Antibody mutations against the EH domain of Aspergillus clavatus pan1

The binder, an antibody Fv, covered a largely helical surface on the EH domain of the actin cytoskeleton-regulatory complex protein pan1 from Aspergillus clavatus, where hydrophobic side chains lay among charged ones. All structures and binding effects described here were predicted by computation, and none was measured.

Target sequence: DQAKFEQLFKSAVGDSQTIDGGKAKELLLRSRLPGSELSKIWILSDTTKSGQLFFPEFALAMYLCNLRITGRELPPSLPEKIKNEVSSM

Starting design: VH: QVQLQQSGAELMKPGASVKISCKATGYTFTFSVMEWVKQRPGHGLEWIGEIQVLLDVTHYNEKFKGKATFTADKSSNTAYMQLSSLTSEDSAVYYCARTFLILDGLIDYWGQGTSVTVSS VL: DIKMTQSPSSMYASLGERVTITCKASQDNDYPLNWFQQKPGKSPKTLIYRTDNLEDGVPSRFSGSGSGQDYSLTISSLEYEDMGIYYCLQGYKNILTFGSGTKLEIK

Here is the predicted structure of the unmutated complex.
Amino acid sequence: DQAKFEQLFKSAVGDSQTIDGGKAKELLLRSRLPGSELSKIWILSDTTKSGQLFFPEFALAMYLCNLRITGRELPPSLPEKIKNEVSSM
Amino acid sequence: QVQLQQSGAELMKPGASVKISCKATGYTFTFSVMEWVKQRPGHGLEWIGEIQVLLDVTHYNEKFKGKATFTADKSSNTAYMQLSSLTSEDSAVYYCARTFLILDGLIDYWGQGTSVTVSS
Amino acid sequence: DIKMTQSPSSMYASLGERVTITCKASQDNDYPLNWFQQKPGKSPKTLIYRTDNLEDGVPSRFSGSGSGQDYSLTISSLEYEDMGIYYCLQGYKNILTFGSGTKLEIK
């Protein structure tokens, strides 16, 4: 559930509230998706262009990974409304 | 505790429309996909389609294009399916079901079902 | 779209018997497959997700396996409470497809 996901994020970042690209890539590699898809997922998920992901952005990255794992398509870009919703979480 | 609570049974006339609701509690509604499934006696489970709540994207089984329309209201954590131009073939139990894409893959929780009966 | 061919359509089995139900996808793919159980008058319940992972609270006598086109659900030792209808489900290119179902009866 959401609680299990929050625990995973906390274990990866401790008190810092963000996860850097190396750690995030390591967790996302568990999806077994090609690196080119993981890079696109990172670009879509890093809504602040900071090179780090806050908890809502990491949730978005996982969401996008699981879209692909289940045979669904990634959007080519995030609509601005969605970027604002994720950032305000 | 994840819960999907569907609206109650409907008795409808041919040609009418019906809107079934599915209220979600116990998880972050935005990060889910709501699937809709039809079950007539003798026909098993039939996927109608889905709405990806975060992206506001819908996909429909070709058989149900023009029959079913999905919407979601993030403020009330409720998904909706409207069935139009009802015929006796639309008489069935309809389920909403969650795919929660953060942790698990396909459908992991089901609503209690909504019976729609179209008289004729 | 893919077609999911589920077999058998129905079966009788004895308590304690090993039961195997199969689903065959019309196309070779690596997407995960779920299994569901539906008891009379109830909503379906997820048993297996992502081909071979048990959902929380599901007895260990259930297992899933498969890849490509061929998938199976196995009950290692049938219990009376396992009576019901079993369905598989796989997603492919934005479309989910259920198998036709297998009705499992005791005796």

Binder residues carry the prefix H: (heavy) or L: (light), and target residues have none. Numbering runs sequentially along each chain. Each variant was made from, and compared with, the best design so far, the incumbent.

The first variant changed L to G at position H:103, in CDR-H3, where leucine had touched D1 and F5. Predicted affinity was about the same, and the starting design stayed. The glycine backbone hydrogen-bonded to N66 while H:I102 lost its own bond there, suggesting a loop that could rearrange at little cost.

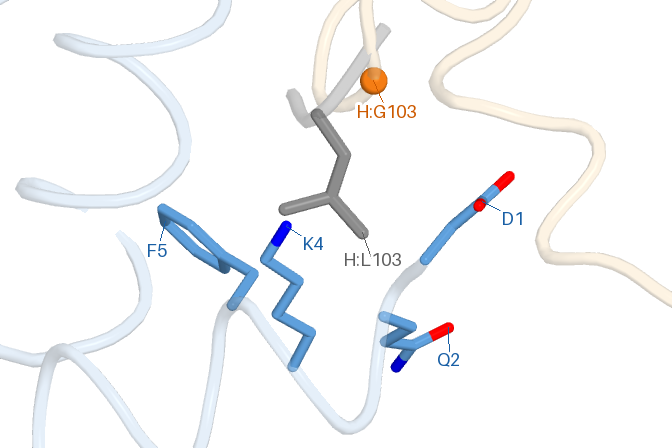
L to G at position H:103, with the old side chain gray, the new residue orange and target residues D1, Q2, K4 and F5 blue. Only one of the repeated predictions is pictured each time, with dashes for its possible hydrogen bonds; only those that persist from model to model count as bonds in the text.

L to D at position H:103 was next paired with N to M at position L:94, whose CDR-L3 asparagine had hydrogen-bonded to the G71 and E73 backbones. The variant was inferior by the score. The aspartate backbone bonded to N66, and methionine rested on R72. Losing the asparagine's bonds may have mattered, though neither mutation was isolated.

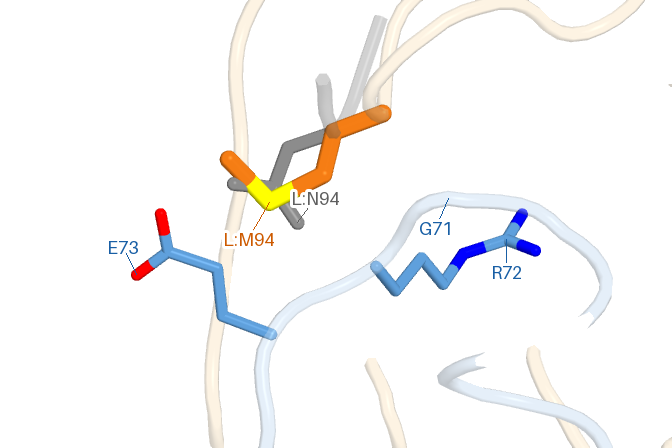
N to M at position L:94, beside G71, R72 and E73.

Another variant combined L to Y at position H:101 with D to S at position L:30. The CDR-H3 leucine had touched Y63, N66 and L67, while the CDR-L1 aspartate had no lasting contact. Predicted affinity was higher, and this became the incumbent. Tyrosine kept the backbone bond to N66 and lay against I69 and T70, while serine stayed off the target. The broad ring may have suited that helix end, but credit belongs to the pair.

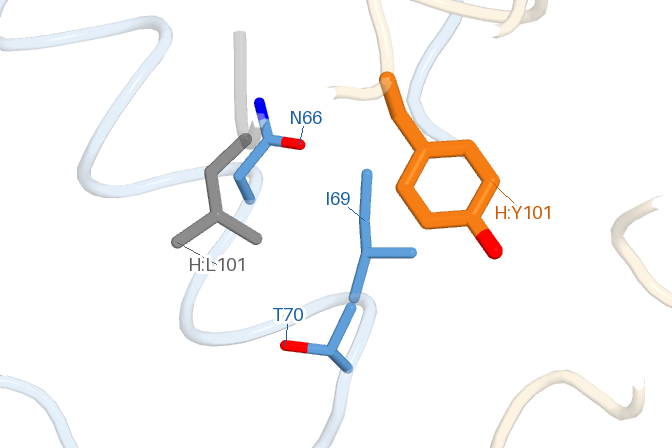
L to Y at position H:101 near N66, I69 and T70, with the old binder laid onto the new pose.

L to I at position H:55, in CDR-H2, came with Y to L at position L:31, in CDR-L1. The old leucine had touched Y63 and P75, and the tyrosine G71. This variant was predicted to bind far more weakly. H:I55 kept only P75, and L:L31 still met G71. Isoleucine's branching near the backbone, the missing ring, or both could have spoiled the fit.

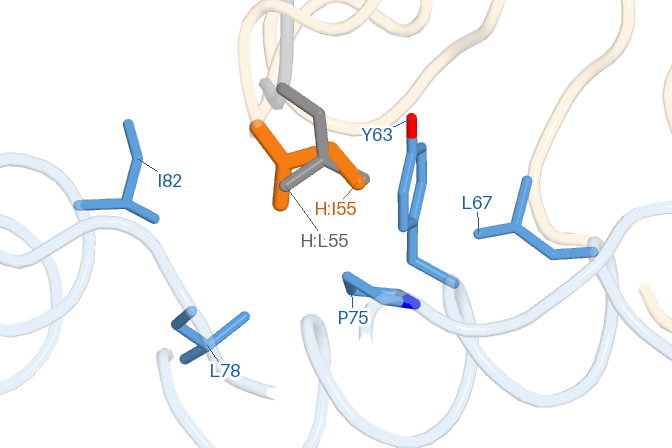
L to I at position H:55, among Y63, L67, P75, L78 and I82.

The same tyrosine beside G71 was then mutated alone, Y to R at position L:31. Predicted affinity was lower. Arginine kept G71 and hydrogen-bonded to the R68 backbone, but brought its positive charge near that of R68. Repulsion may have added to a cost of removing the ring.

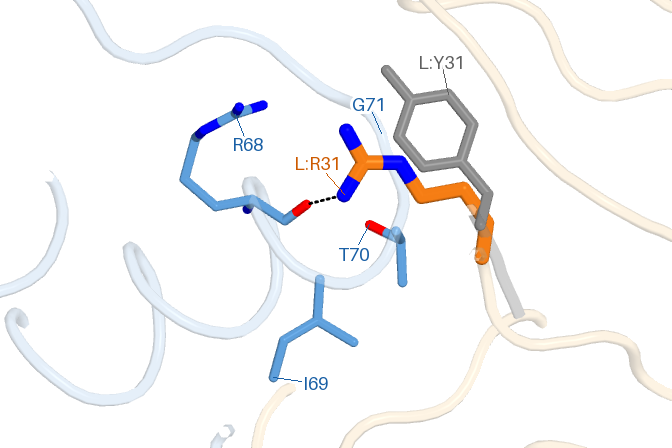
Y to R at position L:31, beside R68, I69, T70 and G71.

F to E at position H:31 replaced a CDR-H1 ring that had sat against A59, L60, Y63, V86 and M89. The variant was far inferior by the score, and the glutamate could not be placed reliably. A charge was probably costly in so nonpolar a patch.

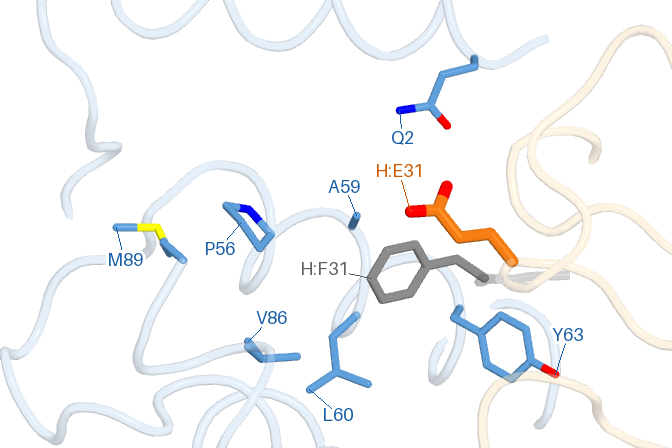
F to E at position H:31, with A59, L60, Y63, V86 and M89.

L to F at position H:55 was combined with Y to P at position H:101. Leucine had contacted Y63 and P75, and tyrosine N66, I69 and T70. Weaker binding was predicted. Phenylalanine additionally reached L64, L78 and I82, while proline touched F5, Y63 and N66 without the backbone bond. Proline stiffens a loop and lacks an amide hydrogen, which may have outweighed the added packing, though the two effects were not separated.

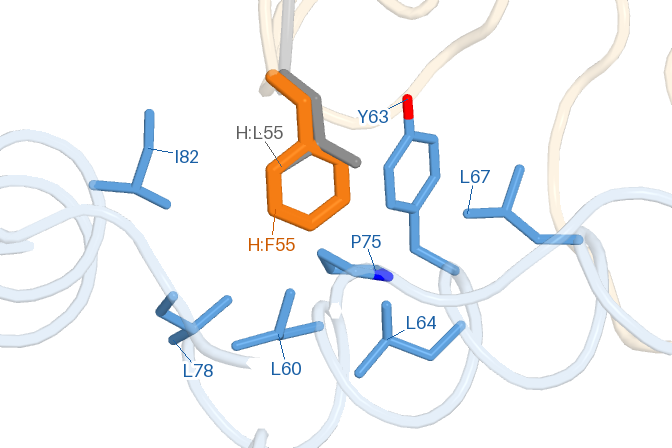
L to F at position H:55, among Y63, L64, P75, L78 and I82.

T to R at position H:30 altered a CDR-H1 residue that had only grazed E85. The variant was predicted to bind more tightly and became the incumbent. Arginine formed a salt bridge with E85 and leaned on M89, so both its charge and its reach probably helped.

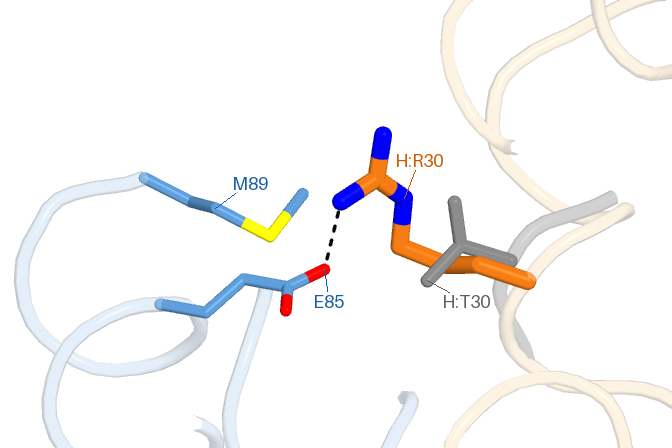
T to R at position H:30, beside E85 and M89.

F to L at position H:31 was then joined by I to L at position H:107. The ring had touched A59, L60, Y63 and M89, whereas the CDR-H3 isoleucine had no persistent partner on the target. Predicted affinity was far lower. The binder shifted, leaving H:L31 against F9 and A59, which suggested a lost anchor.

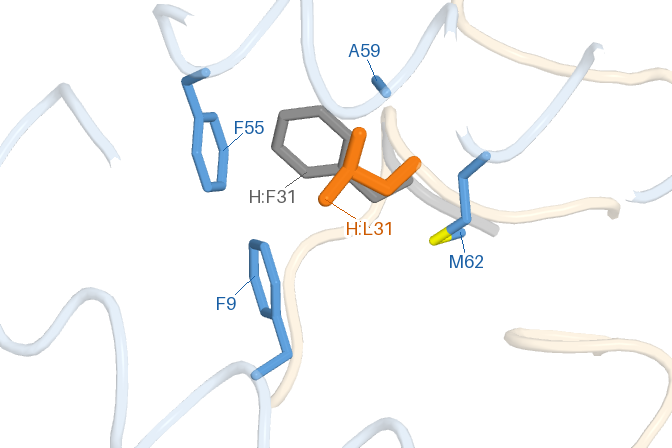
F to L at position H:31 near F9, F55, A59 and M62, with the old binder laid onto the new pose.

I to L at position H:107, the residue without a target partner, was also made alone. It was inferior by the score. Leucine likewise stayed off the target, yet the binder sat differently. Direct contacts did not explain this; the shape of CDR-H3 may have changed.

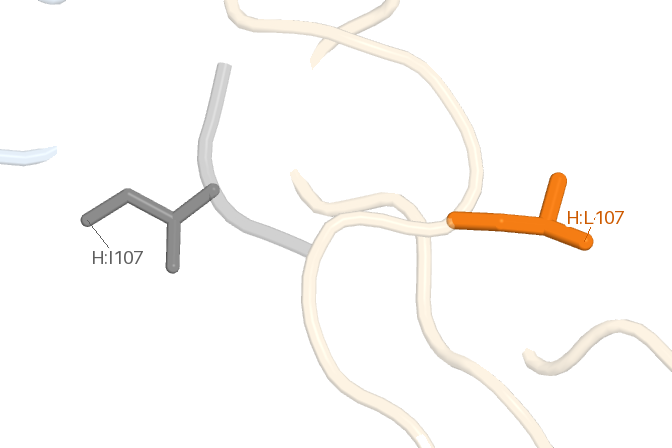
I to L at position H:107, with the old binder laid onto the new pose and no target residue near enough to draw.

F to L at position H:31 alone removed the ring from A59, L60, Y63 and M89. This variant was predicted to bind more weakly. Leucine met the same residues but presumably filled the patch less well. Each mutation of the earlier pair was thus unfavorable by itself.

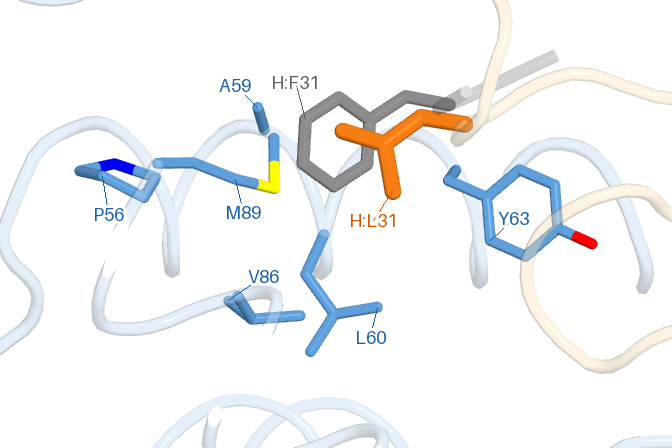
F to L at position H:31, among A59, L60, Y63, V86 and M89.

The next variant carried R to L at position H:98 and T to L at position H:99, both in CDR-H3, with N to L at position L:53, in CDR-L2. Arginine had no regular target contact, threonine had hydrogen-bonded to N66, and asparagine had brushed R32. Superior by the score, it became the incumbent. H:L99 gave up the bond and no new leucine engaged the target closely, but H:F100 gained Y63 and N66, and L:S30 formed a backbone bond with G71. The benefit was plausibly indirect and could not be assigned to one mutation.

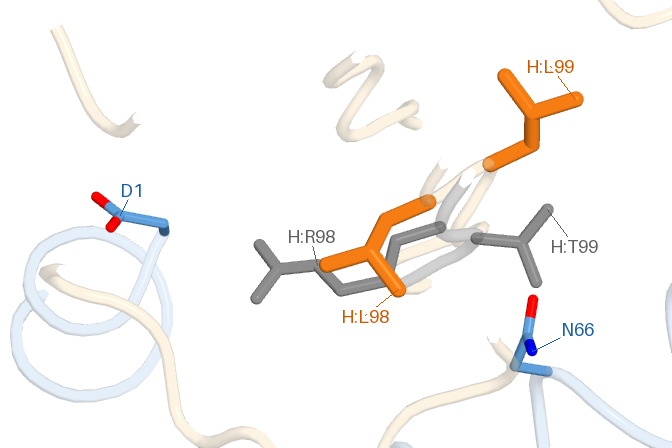
T to L at position H:99 and R to L at position H:98, with D1 and N66.

E to D at position H:50 shortened a CDR-H2 side chain that had formed a salt bridge with R72. Predicted affinity was lower. The bridge survived, but the backbone bonds from H:L55 to Y63 and L:S30 to G71 disappeared. Reaching R72 with a shorter acid may have strained the surrounding fit.

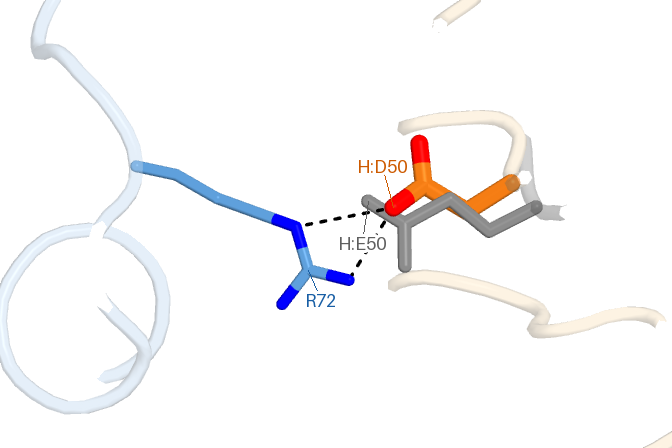
E to D at position H:50, beside R72.

R to I at position H:30 accompanied Y to F at position H:101. Arginine had engaged E85 and M89, and tyrosine N66, I69 and T70. By the score, the pair was inferior. Phenylalanine preserved the tyrosine's contacts while isoleucine kept only M89, making the lost salt bridge the likelier cause.

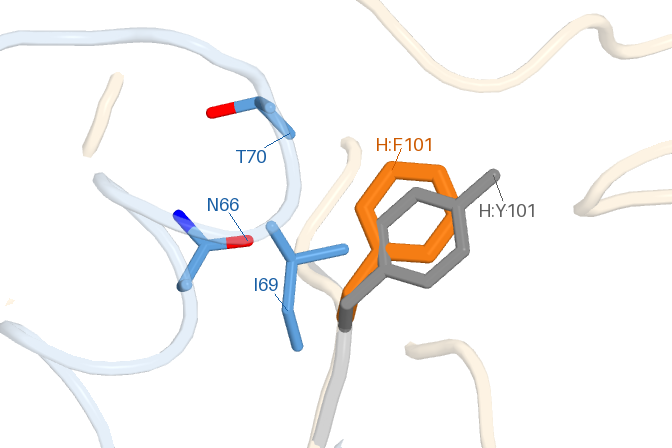
Y to F at position H:101, beside N66, I69 and T70.

N to Y at position L:94 replaced an asparagine that by then only skimmed G71, R72 and E73. Predicted affinity was essentially unchanged, and the incumbent stayed. Tyrosine lay against R72 and E73 and hydrogen-bonded to E73, contacts that apparently brought no net benefit.

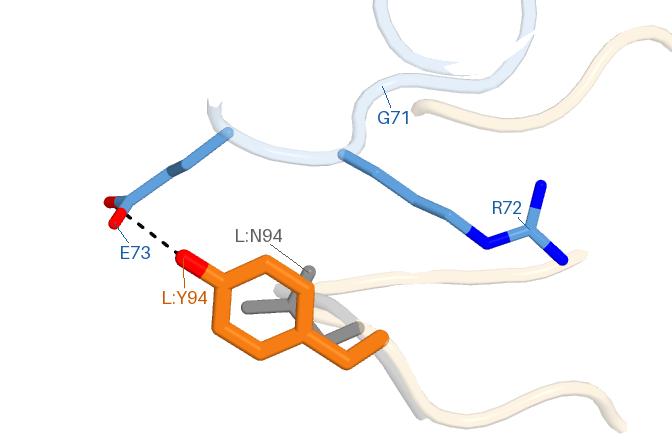
N to Y at position L:94, beside G71, R72 and E73.

The best design therefore carried H:R30, H:L98, H:L99, H:Y101, L:S30 and L:L53. It was far superior to the start by the score, with a confidently predicted interface.

Final design: VH: QVQLQQSGAELMKPGASVKISCKATGYTFRFSVMEWVKQRPGHGLEWIGEIQVLLDVTHYNEKFKGKATFTADKSSNTAYMQLSSLTSEDSAVYYCALLFYILDGLIDYWGQGTSVTVSS VL: DIKMTQSPSSMYASLGERVTITCKASQDNSYPLNWFQQKPGKSPKTLIYRTDLLEDGVPSRFSGSGSGQDYSLTISSLEYEDMGIYYCLQGYKNILTFGSGTKLEIK

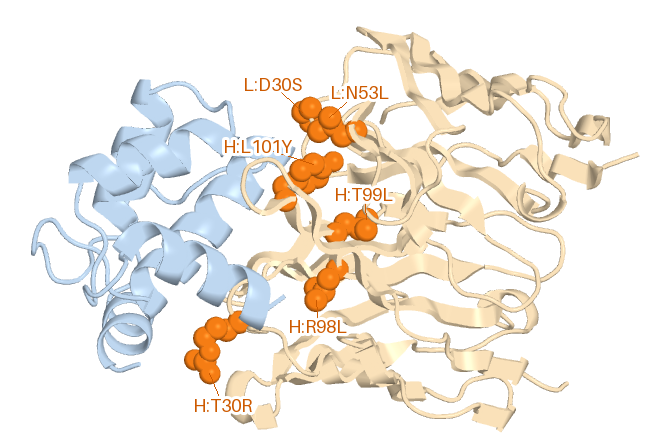
The final complex, with the target pale blue, the binder pale orange and side chains that differ from the start as orange spheres.

Overall, the predictions favored an aromatic ring at H:31 against A59, L60, Y63, V86 and M89, a long positive side chain at H:30 for E85, and glutamate over aspartate at H:50 for R72. They also favored keeping L:Y31 and H:I107 and, on evidence from combined mutations only, leucine at H:55, a ring at H:101 beside I69 and T70, and leucines at H:98, H:99 and L:53. In the final model, hydrophobic H:L54, H:F100, H:I102 and H:L103 and the salt bridges of H:E35, H:K74 and H:D104 extended the interface, although H:103 had tolerated glycine in the starting design and the others were never mutated. The predictions argued against an acid or a smaller side chain at H:31, a positive charge near R68 and probably proline at H:101.